Scientist: The target is an ester cyclase from Chloroflexota: MGEDDVTLEENKSVVRRYYEEVHGGAIDVLEQFVDSDCMLHGWGSERRVTLAEARQELIGQRTGFPDWKIEVHKLVAEGDIVASDLTITGTHLGHFRQHAPTGKQVRFSGTFMDRVVNGKIVEMWHRPDFLRMLMQIGAVPEDIMGW

The starting minibinder is: FDYIQFFMDVKDDVKSGKADAEEFEEVIKETEEMVKNIPDPYDPDLMVALELYQNLLVVLKEHEANQ

Predicted structure:
């Protein structure tokens, strides 16, 4: 096994463990996985995020969905990028942003890319299917795209 | 702020002829600028509203171009 192959597998391990462990509730070890100066590419913006902001987002997710869990299905890596196909599940039992708890279960997918440098994620391109999630909790009508 | 309801209201105005595609495009530009100034890029309601606006704008512009 070449040194590049070892690095690709190490990067996949960092990303898999981040989604499975930190998003699975191990928020205390966030800084083992995410750099303190990380660039986040969201749906409507991109910006640098602090570890404090990332921790707040993780806490907010778990407050709304105490059983929040990510299952990673596939990972591919090339260079310093790891791409992941994943599923997010949870039960809407607490307040999540402006949404009072509905008791409904959610199951939605995401396609995420992460740049890993020196064993830490330094850049994220996250594309969660939040439309599906909002439909599942009843916040968005399922026919919203009808014209 | 209820981004989804605002989207539904603007969509209704375009469908009824109270507004046109240019006005809808202006609303989207204003929303995009607002997102740049918000420190929370993971707001699901805003992200979904922006996605919905942009998809509807494409459809509306195609409809007007075929008139």
């Amino acid at each position: 096994m070449g040194e590049d192959d070892v690095t690709l597998e190490e990067n996949k391990s960092v990303v898999r463990r981040y989604y499975e462990e930190v998003h699975g509730g191990a928020i205390d070890v966030l800084e083992q996985f995410v750099d303190s100066d990380c660039m986040l590419h969201g749906w409507g913006s991109e910006r640098r995020v602090t570890l404090a902001e990332a921790r707040q987002e993780l806490i907010g997710q778990r407050t709304g969905f105490p059983d929040w869990k990510i299952e990673v299905h596939k990972l591919v890596a090339e260079g310093d990028i790891v791409a992941s196909d994943l599923t997010i599940t949870g039960t809407h039992l607490g307040h999540f942003r402006q949404h009072a708890p509905t008791g409904k279960q959610v199951r939605f997918s995401g396609t995420f890319m992460d740049r890993v440098v020196n064993g830490k994620i330094v850049e994220m391109w996250h594309r969660p299917d939040f439309l599906r999630m909002l439909m599942q909790i009843g916040a968005v009508p399922e026919d919203i795209m009808g014209w | 702020f209820d981004y989804i309801q605002f989207f539904m209201d603007v969509k209704d105005d375009v469908k009824s002829g109270k507004a046109d595609a240019e006005e809808f495009e202006e609303v989207i530009k204003e929303t995009e600028e607002m997102v740049k100034n918000i420190p929370d890029p993971y707001d699901p309601d805003l992200m979904v509203a922006l996605e919905l606006y942009q998809n509807l704008l494409v459809v509306l512009k195609e409809h007007e171009a075929n008139q």

Every structure and effect on binding here is computed from a model of the interface, not measured.

The first mutant carries P41->L and M47->L. The binder's loop residue P41 touches target L40, and M47, in helix 3, lies against target W43 and F130. How would you summarise the effect?

Colleague: Binding is predicted to improve, so this becomes the baseline. L47 keeps the same partners, while L41 also reaches target V49, E53 and E57. Leucine's longer reach in the loop may help, though the two mutations aren't separated.

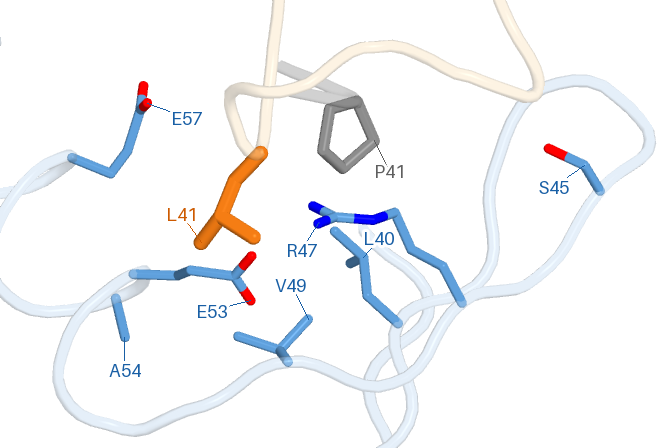
P41->L, with the old side chain gray, the new one orange, and target residues including L40, V49, E53 and E57 blue. Here and below, any dashes link polar atoms that lie close in one sampled model; the text counts only contacts that most of the models share.

Scientist: In the binder's loop, I38 grazes target R47. Y42 nestles among target L40, W43, E57, H126 and F130, hydrogen-bonding to H126 and, through the backbone, R97. Would I38->R with Y42->K improve on the baseline?

Colleague: No, it's a large predicted setback. The mutant can't be placed reliably on the target. Plausibly, a charged lysine is a poor substitute for a ring in that largely nonpolar pocket, but I38->R may contribute.

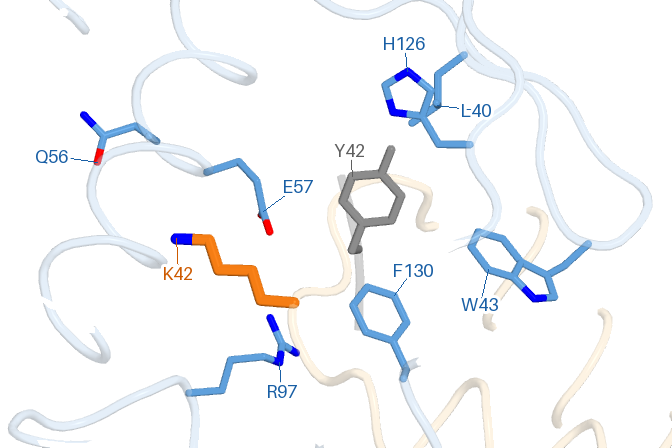
Y42->K laid onto the earlier design's pose, near target L40, W43, H126 and F130.

Scientist: Binder E30, in helix 2, has no lasting target contact, and L47 meets target W43 and F130. Is E30->M with L47->N predicted to bind better?

Colleague: No, predicted worse. N47 keeps target F130 but loses W43, and binder Y42 loses target F130. A polar amide probably covers those aromatic rings less well than leucine.

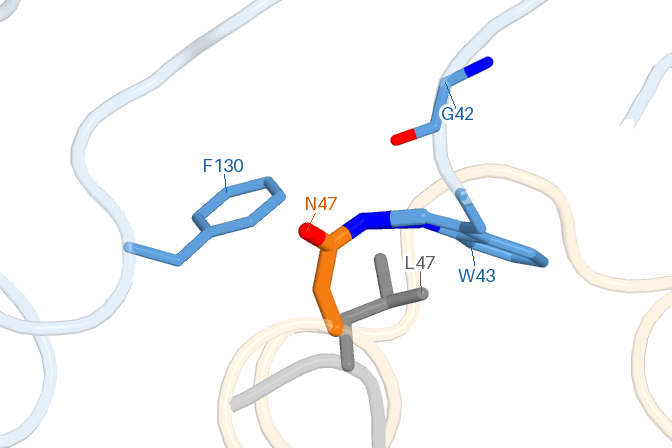
L47->N beside target G42, W43 and F130.

Scientist: How would you categorise Y42->S with V48->A? Binder Y42 fills that pocket, and V48, in helix 3, rests on target F130, L131 and L134.

Colleague: Strongly affinity-reducing, by prediction. No dependable bound arrangement emerges. Both mutations shrink side chains around target F130, so lost hydrophobic packing is a likely cause.

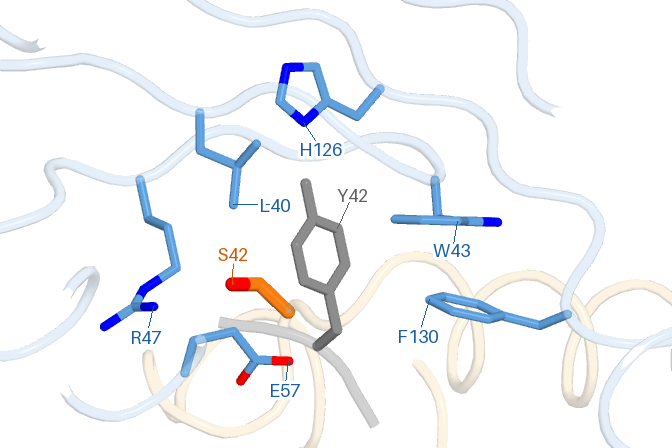
Y42->S among target L40, W43, E57, H126 and F130.

Scientist: Take M8->K with I38->S. Binder M8, in helix 1, touches target I144, and I38 only brushes target R47. Would it be fair to expect poorer binding, or not?

Colleague: No, predicted binding is far stronger, and this is the new baseline. K8 still touches target I144, S38 makes a backbone hydrogen bond with target R47, and binder I4 gains target P141. Serine may let the loop settle, while lysine's carbon chain can pack much as methionine does. Neither can take sole credit.

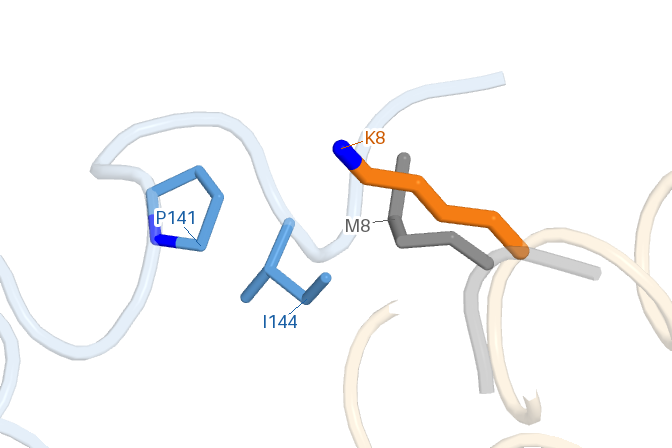
M8->K beside target P141 and I144.

Scientist: Binder F7, in helix 1, leans on target I144. In the loop, D40 forms a salt bridge with target R97 and a backbone hydrogen bond with target R47. Would switching to F7->D with D40->S be an improvement?

Colleague: No, the model gives a major setback. D7 hardly reaches target I144. S40 keeps the backbone bond and hydrogen-bonds to target E57 and R97, which probably can't compensate for losing both a charge pair and aromatic packing.

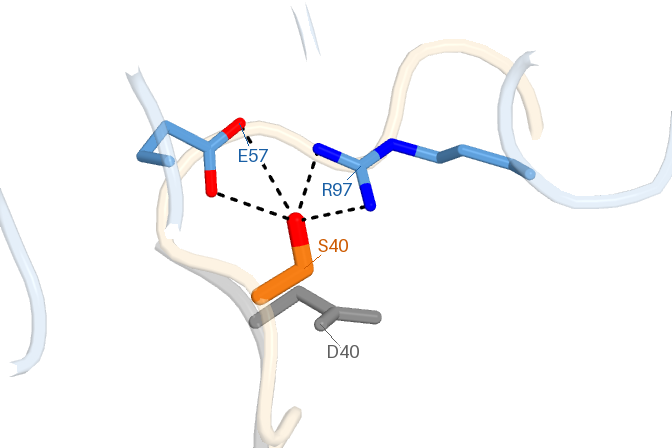
D40->S with target E57 and R97.

Scientist: In the binder's helix 3, Y53 makes no consistent target contact and N55 touches target M145. Does Y53->F with N55->E make a better binder?

Colleague: No, it's predicted comparable, so the baseline stays. E55 still touches target M145, and binder L52 gains contact with that methionine. Both changes seem tolerated, at least together.

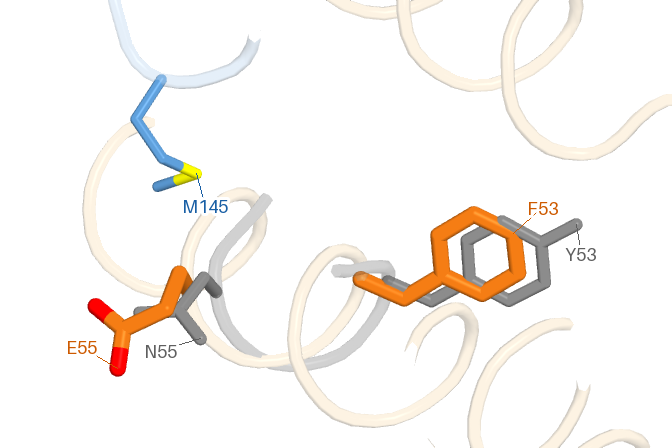
N55->E and Y53->F, with target M145.

Scientist: Where does F24->L with Y53->F fall? Neither binder F24, in helix 2, nor Y53 steadily touches the target.

Colleague: It's affinity-enhancing in the model, and both mutations are carried forward. Neither new residue engages the target. Elsewhere, binder F7 and L52 gain target M145, K8 replaces I4 against target P141, and binder K11 leaves target W147. The helices may pack together differently, but the contacts offer no direct explanation.

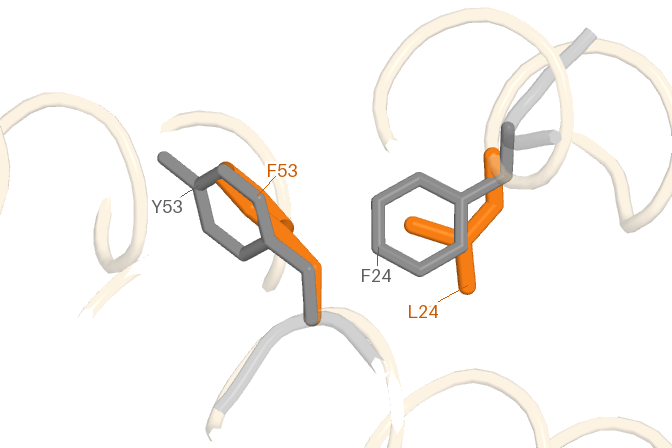
F24->L and Y53->F, with no target residue close enough to draw.

Scientist: Sum up P44->V with H63->R, both in the binder's helix 3. P44 sits against target F96, R97, F130, M133 and L134, while H63 has no stable target partner.

Colleague: Enhanced binding is predicted, making this the baseline. V44 keeps all those partners but M133, and R63 reaches target W147. Binder E51 and L52 gain target L131, though Y42 loses its hydrogen bond to target H126. Arginine often lies well against tryptophan, and valine may seat the helix better, so either could be responsible.

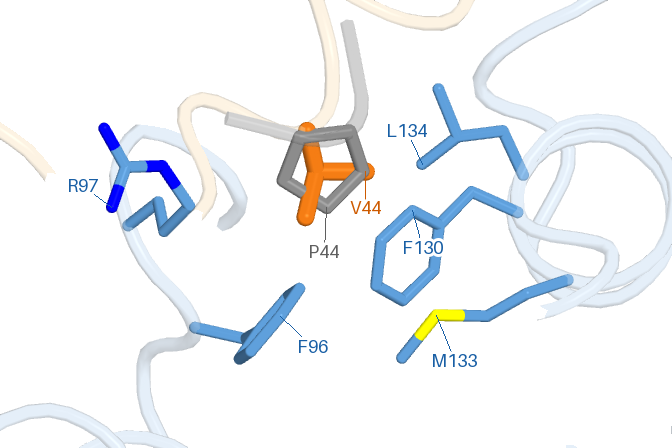
P44->V among target F96, R97, F130, M133 and L134.

Scientist: Binder F7 contacts target I144 and M145, and L41 contacts target L40, V49, E53 and E57. Does F7->W with L41->W bind more poorly than the baseline, or not?

Colleague: Yes, far more poorly, according to the prediction. W7 touches target P141 instead, and W41 retains only target L40. Binder K8 and K11 also lose their holds on target I144. The tryptophans are probably too bulky to sit as the old residues do.

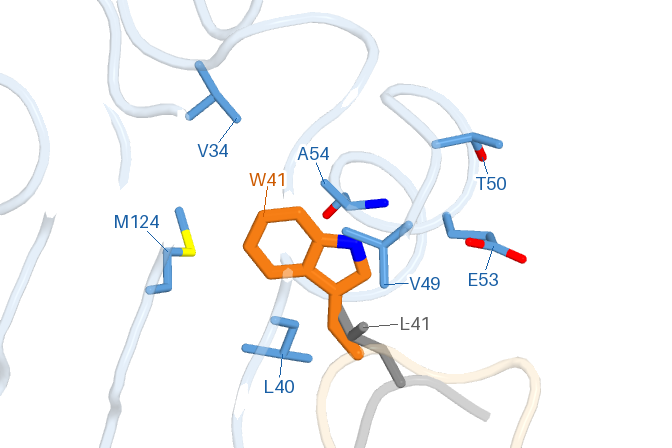
L41->W near target L40, V49, E53 and A54.

Scientist: Would F7->Y with V44->A be a step up? Binder F7 lies on target I144 and M145, and V44 on target F96, R97, F130 and L134.

Colleague: No, a predicted step back. Y7 keeps only target I144, and A44 only target F130. Alanine looks too small for its site, and tyrosine's hydroxyl may suit the nonpolar patch poorly.

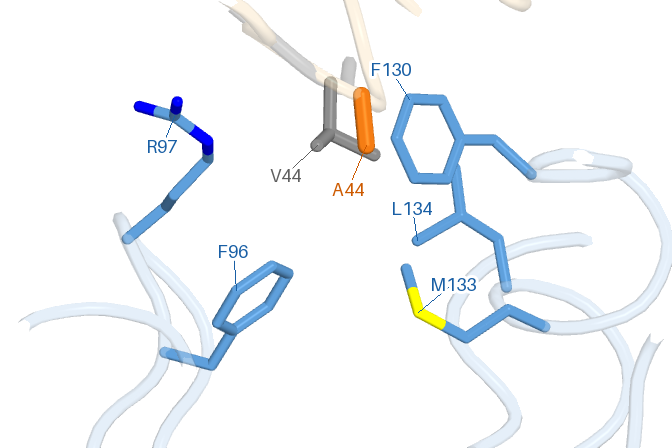
V44->A near target F96, R97, F130 and L134.

Scientist: Binder Y42 now touches target L40, W43, E57 and F130, and V48 still meets target F130, L131 and L134. Is Y42->G with V48->A expected to be the better binder?

Colleague: No, it's expected to be worse. G42 keeps just the backbone hydrogen bond to target R97, and A48 touches only target L131. Binder S38 and D40 lose their backbone bonds to target R47, suggesting that the missing side chains also help position the loop.

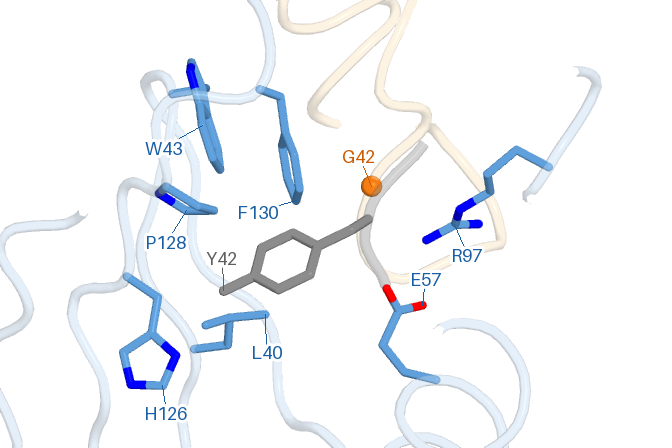
Y42->G among target L40, W43, E57, R97 and F130.

Scientist: Classify L41->P with V44->P, which restores the binder's starting prolines. L41 spans target L40, V49, E53 and E57, and V44 meets target F96, R97, F130 and L134.

Colleague: Affinity-reducing, as computed. P41 touches only target L40 and R47, and P44 trades target F96 for M133. The loop's backbone bonds to target R47 vanish, and binder D40 sits near the like-charged target E57. Proline's rigid backbone may hold this stretch in a less suitable shape.

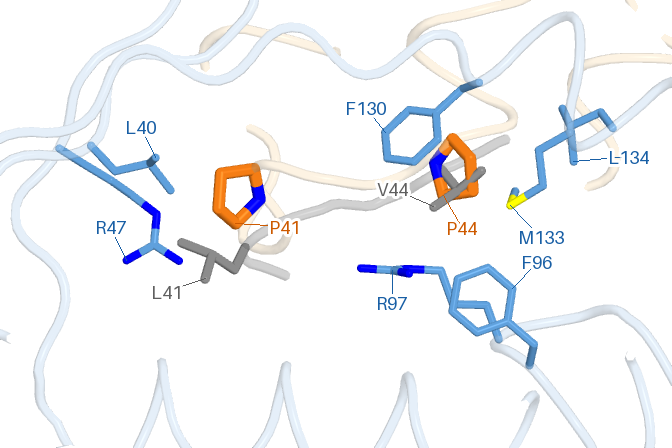
V44->P and L41->P, with target L40, R47, F96, R97 and F130.

Scientist: What is the consequence of I4->V with V44->S? Binder I4, in helix 1, touches target V140, and V44 occupies its site between target F96, R97, F130 and L134.

Colleague: Reduced binding is predicted. V4 still reaches target V140, but S44 holds only target F130, and binder Y42 loses its backbone bond to target R97. As with alanine, a small residue at 44 probably leaves the site underfilled.

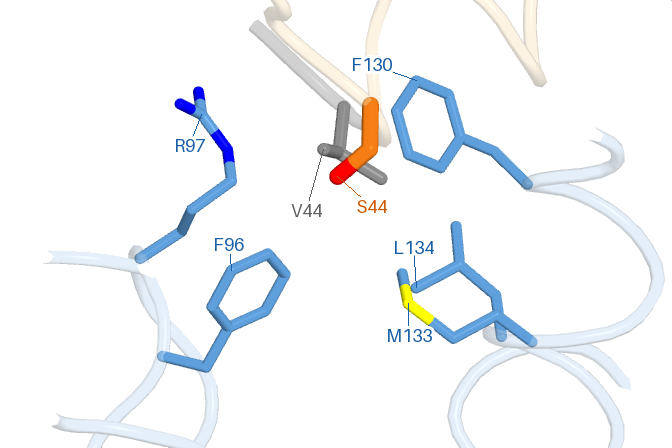
V44->S beside target F96, R97, F130 and L134.

Scientist: Binder K15, in helix 1, lies on target W147 and hydrogen-bonds to its backbone. D45, in helix 3, hydrogen-bonds to target Q98 and H99. In your opinion, is K15->E with D45->K weaker than the baseline, or not?

Colleague: Yes, it's predicted to be much weaker. The model finds no trustworthy placement, so the new contacts are unknown. Both mutations reverse a charge and probably disrupt those hydrogen bonds, since lysine donates them and carboxylates accept them.

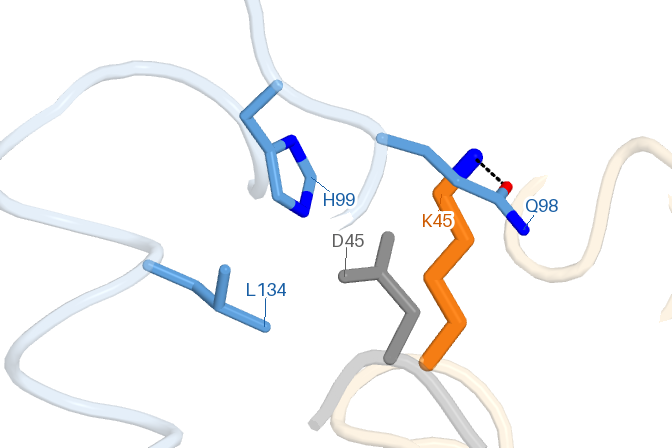
D45->K near target Q98, H99 and L134.

Scientist: Would trading the baseline for V44->F with R63->W help? Binder V44 contacts target F96, R97, F130 and L134, and R63 rests on target W147.

Colleague: No, it's a modelled setback. F44 adds target E57 and M133, but W63 scarcely meets target W147, and binder D43 loses its salt bridge to target R97. The larger ring at 44 may crowd the neighbouring loop, so touching more residues need not mean a better fit.

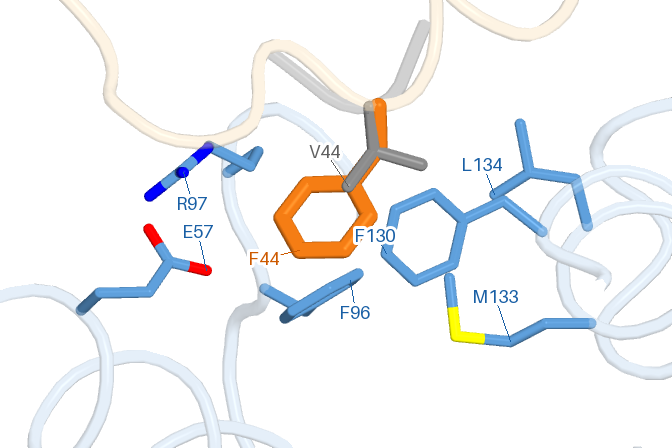
V44->F among target E57, F96, R97, F130 and M133.

Scientist: The binder's loop residue D43 makes that salt bridge, and L50, in helix 3, touches target W43. Does D43->H with L50->R come out ahead?

Colleague: No, its predicted binding is worse. H43 only skims target R97 and Q98, and binder V44 loses target R97 too. R50 still touches target W43 and adds a hydrogen bond to its backbone, but the lost charge pair may outweigh that.

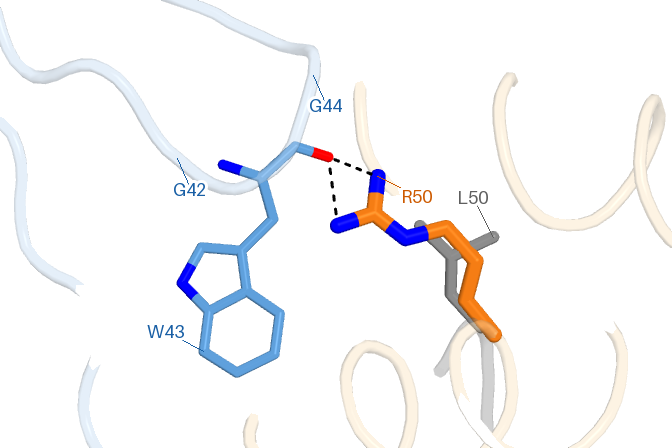
L50->R beside target G42, W43 and G44.

Scientist: Which category fits S38->M with L47->S? Binder S38 has its backbone bond to target R47, and L47 covers target W43 and F130.

Colleague: Sharply affinity-reducing, in the prediction. M38 has no persistent target contact, S47 loses target F130, and binder D40, D43 and V44 each lose an interaction with target R97. The result fits a need for a nonpolar residue at 47, though the loop mutation may matter as well.

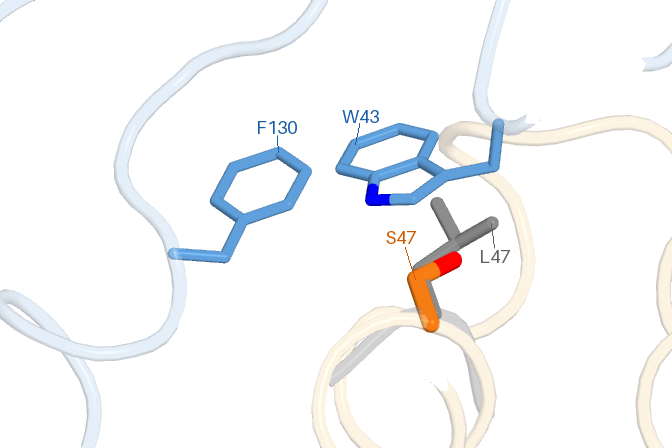
L47->S with target W43 and F130.

Scientist: In the binder's helix 3, L52 touches target L131, I144 and M145, and L56 also meets that methionine. What does L52->E with L56->V do to binding?

Colleague: Predicted binding falls steeply. There is no reliable complex to inspect. Burying glutamate's charge in a hydrophobic patch is probably costly, and the shorter valine may remove further packing.

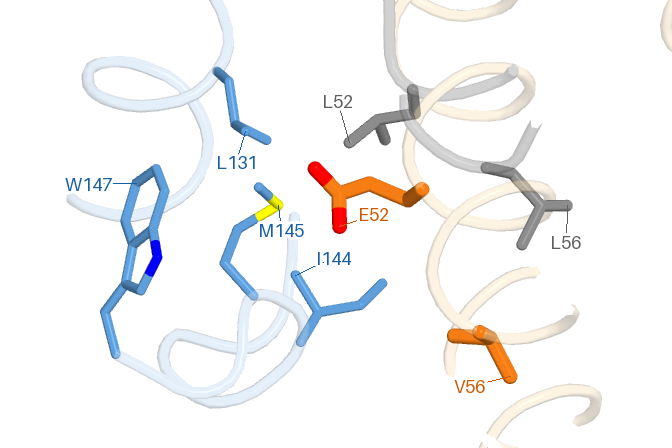
L52->E and L56->V, with target L131, I144, M145 and W147.

Scientist: Which design is best overall?

Colleague: The baseline carrying M8->K, F24->L, I38->S, P41->L, P44->V, M47->L, Y53->F and H63->R. It is predicted to bind far better than the start, with a confidently modelled interface.

Its sequence is: FDYIQFFKDVKDDVKSGKADAEELEEVIKETEEMVKNSPDLYDVDLLVALELFQNLLVVLKEREANQ

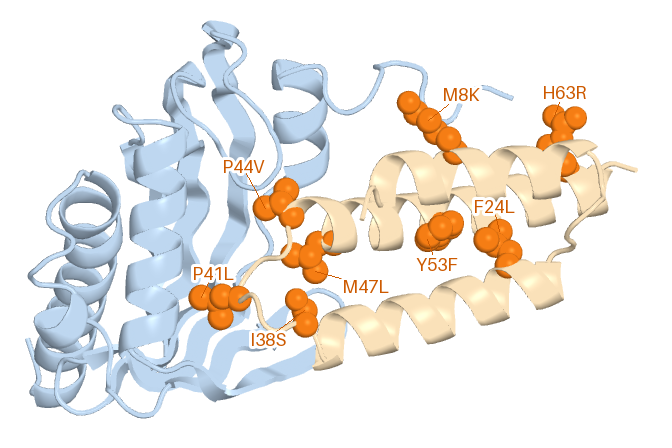
The whole final complex, with the target pale blue, the binder pale orange and the side chains that differ from the start as orange spheres.

Scientist: So what does this target want from a binder?

Colleague: The predictions favor closely fitted hydrophobic side chains, though the mutations come in pairs, so preferences at single positions are inferences. In the binder's loop, that means leucine at 41 and tyrosine at 42, both against target L40. In helix 3, it means valine at 44 and 48 and leucine at 47 around target F130. Binder F7, L52 and L56 cover the patch at target I144 and M145, while K15 and R63 lie against target W147.

Around that packing, they favor acidic residues at binder 40 and 43 for target R97, aspartate at 45 for target Q98 and H99, and serine at 38, where the backbone bonds to target R47.

They argue against reversing or removing those charges, putting polar residues at binder 7, 47 or 52, shrinking 42, 44 or 48, and returning to prolines at 41 and 44. Extra bulk is also disfavored, as with tryptophans at 7 and 41 or phenylalanine at 44.